Scientist: The target is a DUF4406 domain-containing protein, and the binder is an antibody Fv. Numbering is sequential along each chain.

Target sequence: MRVIYIAGKYRDTTSIDKLNNINHHTRVAYKLLLEGWAVFSPIMNTAHFDDLSQEIIMSNDLEILSRCDAIYVLNNWEDSRGAKMELAVARKLKMEIYYEENIKQAKMLKGGER

Starting heavy and light chains: VH: EVQLVESGGGLVQPGGSLRLSCAASGFTIDKVSMHWVRQAPGKGLEWVASIDAYWDFTSYADSVKGRFTISADTSKNTAYLQMNSLRAEDTAVYYCARNLSERLFRRFVSELAYWGQGTLVTVSS VL: DIQMTQSPSSLSASVGDRVTITCRASQSIGNGLAWYQQKPGSAPSLLIYSASKLHSGVPSRFSGSRSGTDFTLTISSLQPEDFATYYCQQADVMAPPTFGQGTKVEIK

The predicted pose of the binder on its target:
């Protein structure tokens, strides 16, 4: 069984947007589990450690990433410095990289059907 | 001993280009992140750009995006700042700096423990 | 980007005084803050990293502290060599580094 790491936006300016980001990671984790992956979600691993420095959390997450088989990059990754760093590490380590479909574009095309 | 030596500063006309070099000794630049910080005459410090040559990770201040390019040549142990489309507000002393830690996954932290002496860039007609 | 608001912009104090300089981040940065000293004609030098940790060789009269997004640099007993400009810097990995505007400390 291969291990996949989810990379995407977590932090945000409002509590609601942060919760939406967490739910995004959760929905993707569930989908990847159904597809037969072993899944690591960094935000689910350290969600209750808000008192730790981001330096410690990021170092921990990158160490785990380096032991995974693949990275799954959420479609909001360009808005996240953390996701950009994770992607840079994955590229250097020549990991398999998967990108989430852009839901915004898919929603627009589906709306055109009606 | 850690040393950083900047070079390549000088007088240039608006719209011109200049390339700064930061020769490093006492460490290898692919084990740290390298940074450019500038200081306009009589003003404060402004971060310009950063590179981690090992992870191939670069970042830029909004004021220089699209005009400046940071790079590194690990075989020469030298970081560079290519500055294009220069403006009068780019006039400053440009410092090269490196981060505190050499740890593999802690080099994204920008706590700048070592600094060069700076090189002056003047952009005027 | 995260704004670092530093105050005061300047102050005058006597040798032996306790001096405090404050820096406020526009968003949470945890302990990801550094303090720098810059003497006239010289490059900056690192004083404090991770909000409160003294860099090697820095005198113990310097200390840093954090309360939420408010950060304080304290000089417990000002010395003549402490005439300088002090900068805070956002150093959290999750945002681009940005500096405060500086505080000039003048010795009476």
């Amino acid at each position: 069984m291969r291990v996949i790491y989810i990379a995407g936006k977590y932090r945000d300016t409002t509590s609601i947007d942060k919760l939406n980001n967490i739910n995004h990671h959760t929905r993707v984790a569930y989908k990847l589990l159904l597809e037969g992956w072993a899944v690591f979600s960094p935000i689910m691993n350290t969600a209750h450690f808000d008192d730790l420095s981001q330096e410690i959390i990021m170092s921990n997450d990158l160490e785990i990433l380096s032991r995974c088989d693949a990275i799954y990059v959420l479609n909001n990754w360009e808005d996240s410095r953390g996701a950009k760093m994770e992607l840079a590490v994955a590229r250097k380590l020549k990991m398999e990289i998967y990108y989430e479909e852009n839901i915004k574009q898919a929603k627009m095309l589906k709306g055109g059907e009606r | 001993e850690v040393q950083l030596v900047e070079s390549g500063g000088g007088l240039v006309q608006p719209g011109g280009s200049l390339r700064l070099s930061c020769a490093a000794s006492g460490f290898t630049i692919d084990k740290v992140s390298m940074h450019w910080v500038r200081q306009a005459p009589g003003k404060g410090l402004e971060w310009v750009a950063s590179i981690d040559a090992y992870w191939d990770f670069t970042s830029y201040a909004d004021s220089v995006k699209g005009r400046f390019t940071i790079s590194a040549d690990t075989s020469k142990n030298t970081a560079y700042l290519q500055m294009n489309s220069l403006r009068a507000e780019d006039t400053a002393v440009y410092y090269c700096a490196r981060n505190l830690s050499e740890r593999l996954f802690r080099r994204f932290v920008s706590e700048l423990a070592y600094w060069g002496q700076g090189t002056l860039v003047t952009v005027s007609s | 980007d995260i704004q670092m608001t530093q105050s005061p912009s300047s102050l005058s104090a006597s040798v032996g005084d306790r001096v405090t300089i404050t820096c406020r981040a526009s968003q949470s940065i945890g302990n990801g803050l550094a303090w720098y000293q810059q003497k006239p004609g010289s490059a900056p030098s690192l004083l404090i990293y991770s909000a409160s940790k003294l860099h090697s060789g820095v005198p113990s009269r310097f200390s840093g502290s954090r309360s939420g997004t408010d950060f304080t640099l304290t000089i417990s007993s000002l010395q003549p060599e402490d005439f300088a400009t002090y900068y805070c810097q956002q150093a959290d990995v999750m945002a681009p580094p940005t500096f405060g505007q500086g505080t000039k400390v003048e010795i009476k």

Structures and outcomes alike are computed: each change in binding is judged by a structure prediction model's confidence in the interface, with no laboratory measurement behind it.

Step 1 pairs heavy R106E, in CDR-H3, with light M94L, in CDR-L3. Better binder, worse binder, or equivalent?

Colleague: Better binder, by prediction, so both mutations carry forward. Heavy R106 packs on the target's E55 and forms a salt bridge with it; E106 gives that up and only grazes the target's S59. Light M94 lies on the target's Q54, M58 and G82, while L94 settles on R11 and Q54. Elsewhere, heavy S59 gains an H-bond to the target's R81, and heavy F57 stops packing on R81. Losing a salt bridge should cost something, so these contacts don't explain the gain.

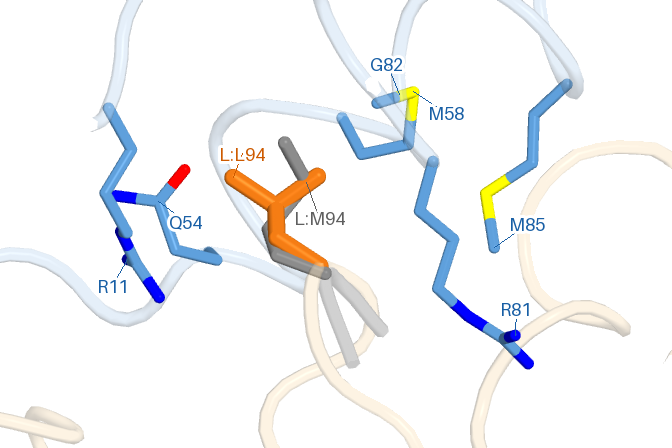
Light M94L, with the old side chain in gray, the new one in orange and target residues R11, Q54, M58, R81, G82 and M85 in blue. Each close-up shows one of several predicted models, with close polar atoms joined by dashes; the text counts only contacts that most of the models share.

Scientist: Step 2 makes two mutations in CDR-H2, heavy Y54K and heavy W55F. Do they weaken or strengthen the association with the target?

Colleague: They weaken it, and the predicted drop is large. The current lead stays. In the lead, Y54 packs on the target's K92, and W55 covers V89, K92 and L93. The model finds no pose it trusts for the variant, so there are no new contacts to read. One plausible reason is charge: K54 would put a second positive group near K92. The step can't separate that from the smaller ring at 55.

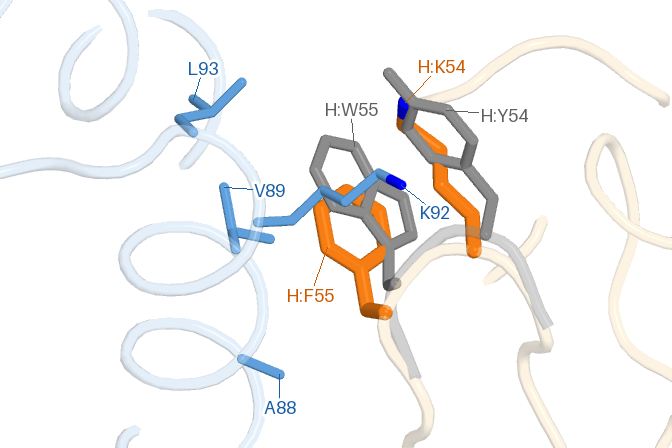
Heavy Y54K and W55F, with the variant laid onto the earlier design's pose, near target residues A88, V89, K92 and L93.

Scientist: Step 3 moves to CDR-H3, with heavy F105L and heavy F108W. Would they help or hurt the interaction?

Colleague: Hurt, and badly, according to the prediction; the lead is unchanged. F105 packs on the target's L62, E63 and S66, whereas L105 keeps only L62. W108 holds the same three residues as F108: L62, M85 and V89. Small gains elsewhere, such as a backbone H-bond from heavy Y54 to K92, don't make up for it. Leucine is smaller than phenylalanine and has no ring, which probably explains the lost coverage, though W108 may share the blame.

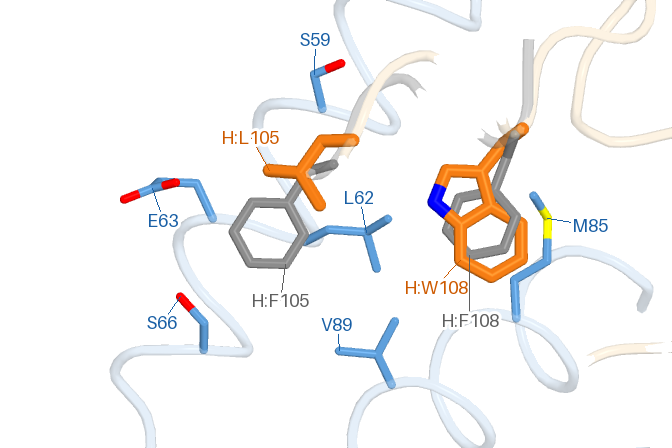
Heavy F105L and F108W, near target residues S59, L62, E63, S66, M85 and V89.

Scientist: Step 4 tries heavy F105H with light L94N. Is this variant a poorer binder than the current lead?

Colleague: No, it is predicted to be an equivalent binder, and the lead stays. H105 packs on the target's S59, L62 and E63, giving up S66. N94 loses L94's packing on R11 and Q54 and merely skims R11, R81 and G82. Light D92 also comes away from Q54, while heavy F57 regains R81 and heavy E106 now packs on E55. Histidine still offers a flat aromatic ring, which may be why the contact with L62 survives.

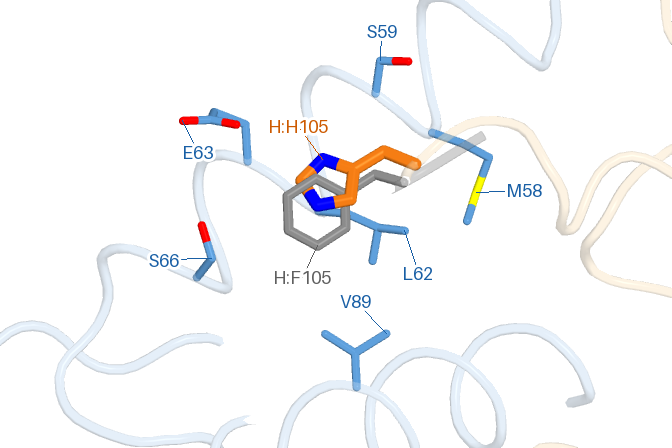
Heavy F105H, near target residues M58, S59, L62, E63, S66 and V89.

Scientist: Step 5 combines heavy F57Y, in CDR-H2, with light G32S, in CDR-L1. Is that a neutral change as far as binding goes?

Colleague: No, it's predicted to be beneficial, and this variant becomes the current lead. Y57 packs on the target's K84, M85 and A88, just as F57 does. The clearer change is in the light chain: G32 only brushes E55, while S32 makes an H-bond to it. Light N31 also gains a backbone H-bond to S53, though two H-bonds to R81 disappear, one from heavy S59 and one from the backbone of light V93. Serine brings a polar side chain that glycine lacks, a likely contributor, but the two mutations aren't tested apart.

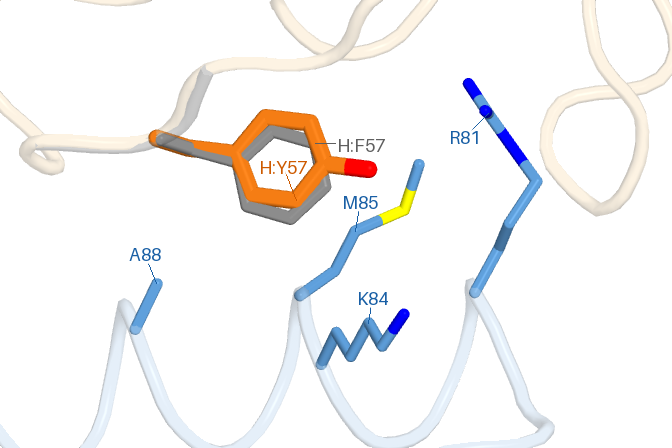
Heavy F57Y, near target residues R81, K84, M85 and A88.

Scientist: Step 6 has heavy W55F again, now with heavy E111Y in CDR-H3. Better, worse, or equivalent?

Colleague: Equivalent, by prediction, so the lead stays. F55 keeps W55's packing on the target's V89 and K92 but loses L93. E111 has no steady contact in the lead; Y111 packs on E55 and H-bonds to it. Light S50 gains an H-bond to E55 too. Phenylalanine keeps an aromatic face on K92, which may limit the cost of the smaller ring. Since W55F is tolerated here, Y54K looks the likelier culprit in step 2, though the background differs.

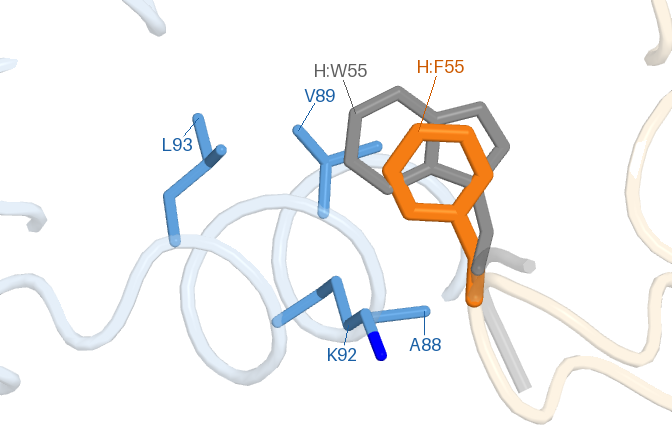
Heavy W55F, near target residues A88, V89, K92 and L93.

Scientist: Step 7 puts heavy W55I together with light G30Y, in CDR-L1. Does the variant weaken or strengthen the association?

Colleague: It weakens it, with a large predicted loss, and the lead stands. I55 packs on the target's A88, V89 and K92 but not L93. G30 barely meets D51 and S53, whereas Y30 packs on D51, L52 and S53, and its side chain H-bonds to the backbone of D51. Those additions don't rescue the design. Light N31 loses its backbone H-bond to S53, and heavy F108 loses V89. The missing aromatic ring at 55 is a reasonable suspect, but Y30 could also be at fault.

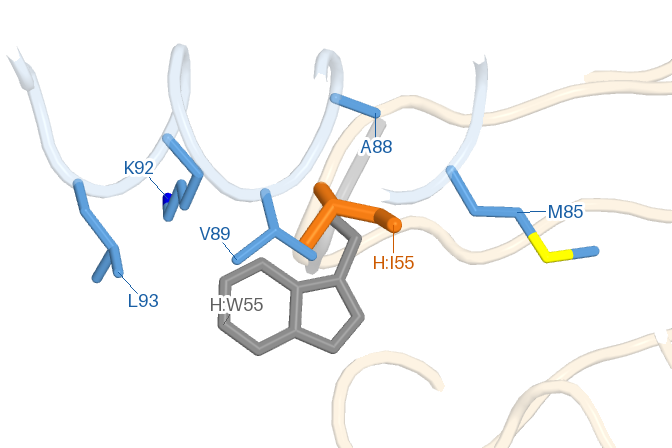
Heavy W55I, near target residues M85, A88, V89, K92 and L93.

Scientist: Step 8 returns to heavy W55F, this time with heavy V109I in CDR-H3. Help or hurt?

Colleague: Neither, really; the prediction is about level, and the lead stays. F55 again holds the target's V89 and K92 without L93. I109 packs on E55 just as V109 does. Heavy S59 regains its H-bond to R81, and the backbone of heavy F105 H-bonds to the target's S59. Both mutations keep the character of the side chain, greasy for greasy and ring for ring, which fits a small effect.

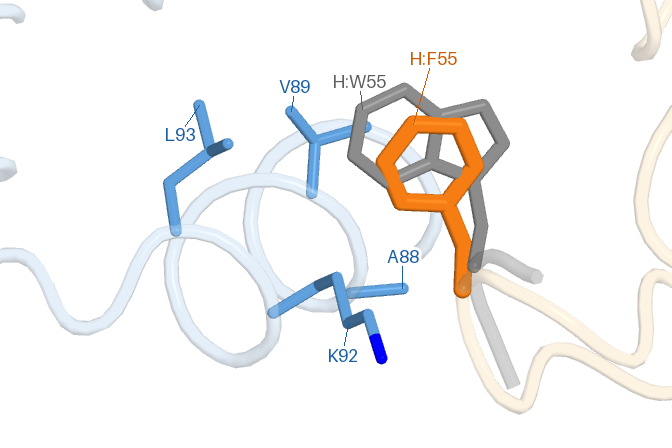
Heavy W55F, near target residues A88, V89, K92 and L93.

Scientist: Step 9 changes neighbours in CDR-L3, light V93G and light L94M. Is it a poorer binder than the current lead?

Colleague: Yes, a poorer binder by prediction, and it is set aside. V93 packs on the target's Q54, E55 and M58. G93 has no side chain to do that, and is left with a backbone H-bond to R81. M94 trades R11 for Y10, M58 and G82 while keeping Q54. The packing lost at 93 is the likeliest cause, although M94 isn't ruled out.

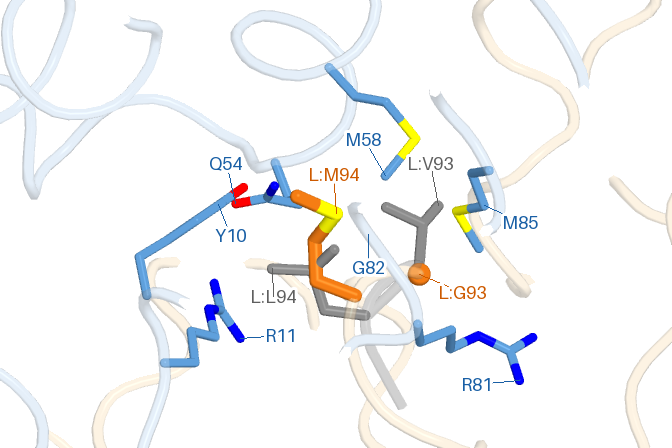
Light V93G and L94M, near target residues Y10, R11, Q54, M58, R81, G82 and M85.

Scientist: Step 10 is heavy Y54G with light L94I. Is it neutral for binding?

Colleague: No, it's predicted to be detrimental, and the lead stays. Y54 packs on the target's K92; G54 hardly reaches it. Heavy D56 picks up a salt bridge with K92, but that doesn't restore the balance. I94 keeps L94's packing on R11 and Q54 and adds G82. So the missing tyrosine ring is the more probable cause, with a caveat for the paired mutation.

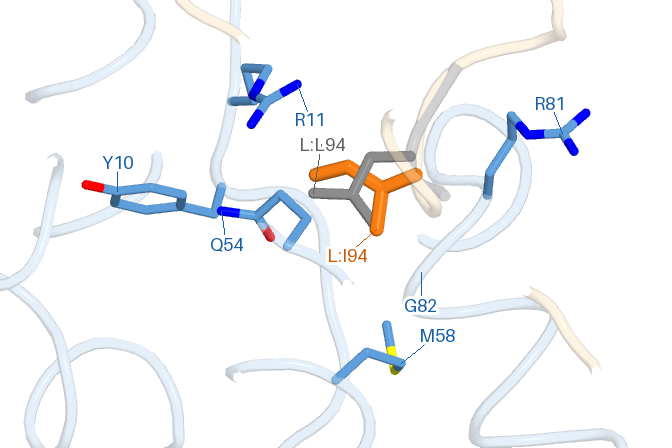
Light L94I, near target residues Y10, R11, Q54, M58, R81 and G82.

Scientist: Step 11 brings back heavy F105L, now with light G30D. Better, worse, or equivalent?

Colleague: Worse, and by a large predicted margin, so the lead holds. L105 packs on the target's L62 and E63 but loses S66. D30 packs on S53, where G30 only grazes D51 and S53. Light N31 loses its backbone H-bond to S53, and light V93 comes off E55. F105L now appears in two steep drops with different partners, which hints that a ring matters at 105. Neither step tests it alone.

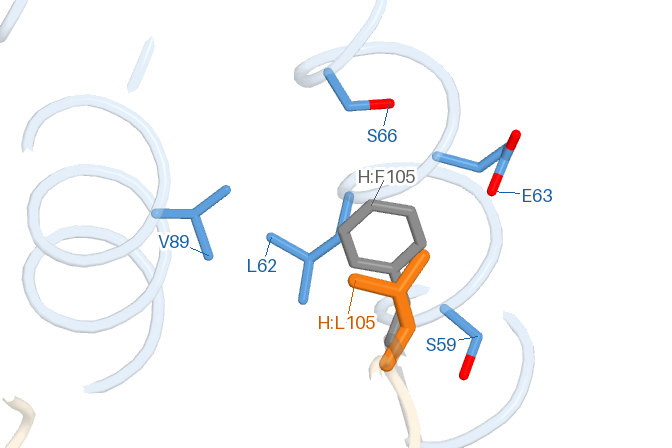
Heavy F105L, near target residues S59, L62, E63, S66 and V89.

Scientist: Step 12 pairs heavy Y57K with light G30S. Does it weaken or strengthen the association?

Colleague: It weakens it, again with a large predicted loss; no change of lead. The binder sits differently on the target, so contacts can't be matched one to one. Y57's packing on K84, M85 and A88 is gone, and K57 just brushes K92. S30 ends up against D79. A lysine among the target's own lysines is probably unwelcome, which could help dislodge the old pose.

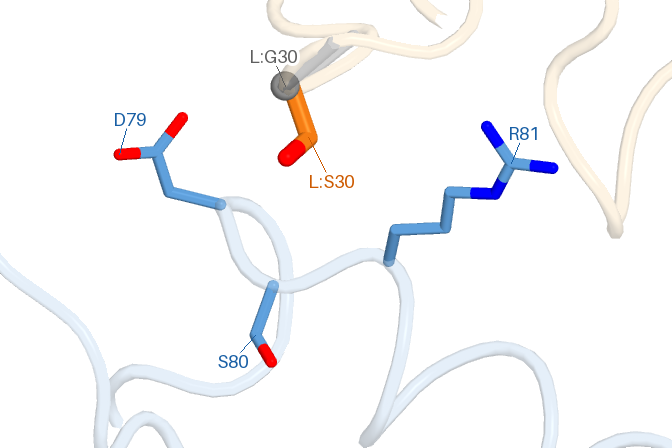
Light G30S, with the old binder laid onto the new pose, near target residues D79, S80 and R81.

Scientist: Step 13 is all light chain: S32N in CDR-L1 and V93Y in CDR-L3. Help or hurt?

Colleague: Hurt, by prediction, and the lead stays. S32's H-bond to the target's E55 is lost; N32 instead packs on Q54, and its side chain H-bonds to the Q54 backbone. Y93 keeps Q54 and M58, swaps E55 for M85 and adds a backbone H-bond to R81. Meanwhile light L94 comes off Q54. Tyrosine is much bulkier than valine and may crowd its neighbours, but the contacts don't settle which mutation costs more.

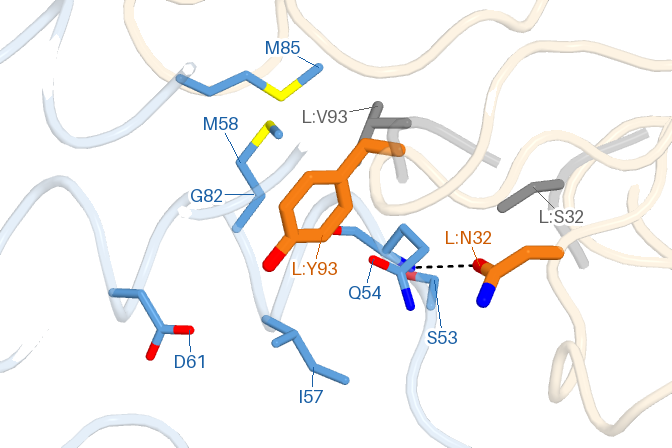
Light S32N and V93Y, near target residues S53, Q54, I57, M58, D61, G82 and M85.

Scientist: Step 14 tries heavy Y57I with light S32Y. Is it a poorer binder than the current lead?

Colleague: Yes, far poorer in the prediction, and the lead is kept. The model can't place this variant with confidence, so only the old contacts are known: Y57 on the target's K84, M85 and A88, and S32 H-bonded to E55. Isoleucine has neither tyrosine's ring nor its hydroxyl, a possible reason, but a bulky Y32 might matter just as much.

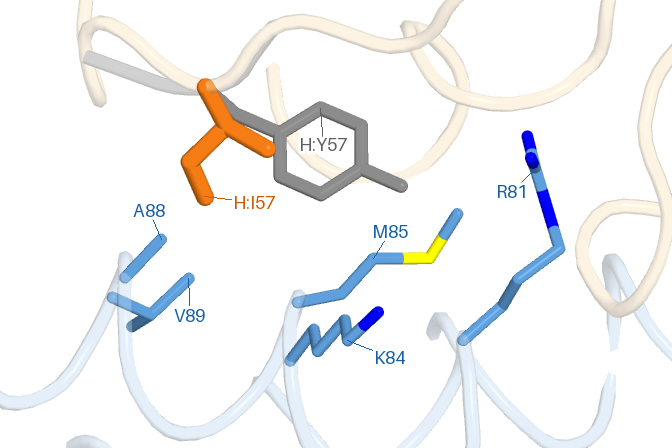
Heavy Y57I, with the variant laid onto the earlier design's pose, near target residues R81, K84, M85, A88 and V89.

Scientist: Step 15 is light S32A with light D92L, in CDR-L3. Neutral?

Colleague: No, it's predicted to be detrimental, and the lead remains. A32 has no steady contact, so the H-bond to the target's E55 goes. D92 packs on Q54 and forms a salt bridge with R11; L92 keeps only the packing. Both replacements remove polar groups that have partners on the target, which plausibly accounts for the loss, in unknown shares.

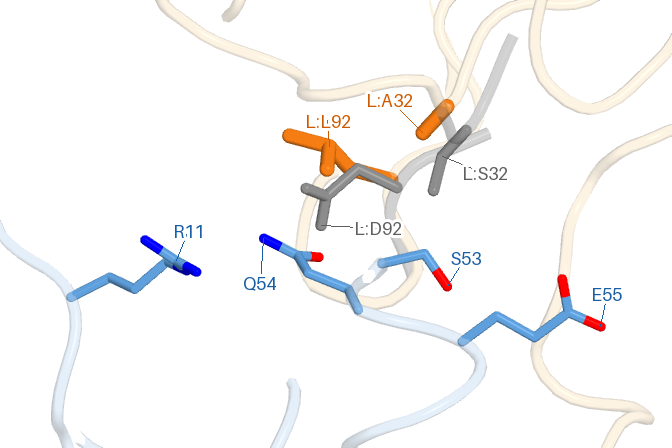
Light S32A and D92L, near target residues R11, S53, Q54 and E55.

Scientist: Step 16 is heavy Y57F with light S32H. Is it neutral?

Colleague: No, it's detrimental, with a large predicted drop, so the lead is unchanged. Yet F57 keeps K84, M85 and A88 and adds R81. H32 packs on the target's S53 and E55, and its side chain H-bonds to the E55 backbone. On the debit side, light N31 loses its backbone H-bond to S53, and heavy E106 now sits near E55, like charge by like charge. The contacts don't account for so large a fall.

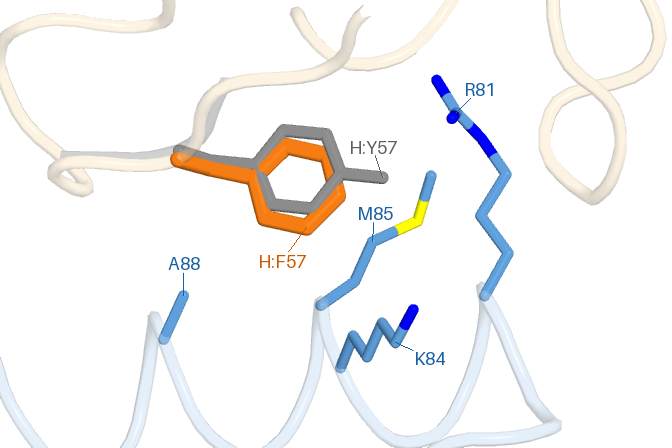
Heavy Y57F, near target residues R81, K84, M85 and A88.

Scientist: Which design is the overall best, then?

Colleague: The one from step 5, predicted to be far better than the start, with moderate confidence in its interface. It carries heavy F57Y and R106E, and light G32S and M94L.

Final heavy and light chains: VH: EVQLVESGGGLVQPGGSLRLSCAASGFTIDKVSMHWVRQAPGKGLEWVASIDAYWDYTSYADSVKGRFTISADTSKNTAYLQMNSLRAEDTAVYYCARNLSERLFERFVSELAYWGQGTLVTVSS VL: DIQMTQSPSSLSASVGDRVTITCRASQSIGNSLAWYQQKPGSAPSLLIYSASKLHSGVPSRFSGSRSGTDFTLTISSLQPEDFATYYCQQADVLAPPTFGQGTKVEIK

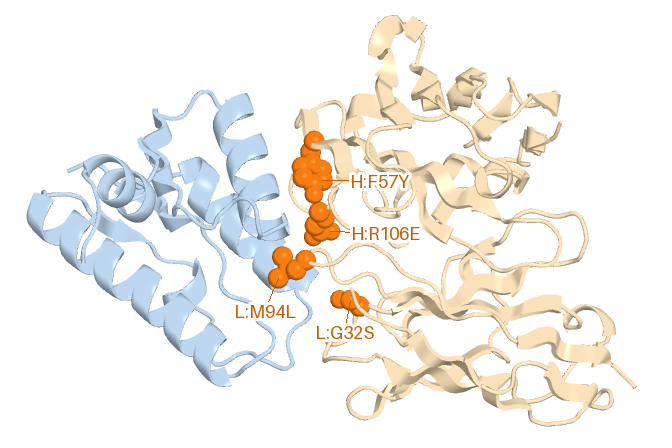
The whole final complex, with the target in pale blue, the binder in pale orange and the side chains that differ from the start as orange spheres.

Scientist: What does this target want from a binder?

Colleague: On the heavy chain, the predictions favor aromatic side chains against the target's helices. Y54 covers K92; glycine and lysine there both come with losses. At 55, tryptophan or phenylalanine serves over V89 and K92, while isoleucine coincides with a steep drop. At 57, tyrosine sits on K84, M85 and A88; lysine and isoleucine both accompany large losses, and phenylalanine's result is unexplained. At 105, phenylalanine covers L62, and histidine seems acceptable where leucine does not. F108 packs on L62, M85 and V89, but its one replacement came with F105L, so it stays untested.

On the light chain, a small polar serine at 32 suits E55, and every replacement tried there belongs to a losing pair. D92 suits R11 through its charge. V93 favors a mid-sized greasy side chain, since glycine and tyrosine both come with losses. Position 94 looks more forgiving. Glycine at 30 is best left alone: tyrosine, aspartate and serine all appear in large drops, though never by themselves.

Above all, avoid adding lysines beside K84 and K92, or trading the heavy chain's rings for aliphatic side chains. Most of this rests on paired mutations, so single changes would be the fairest next test.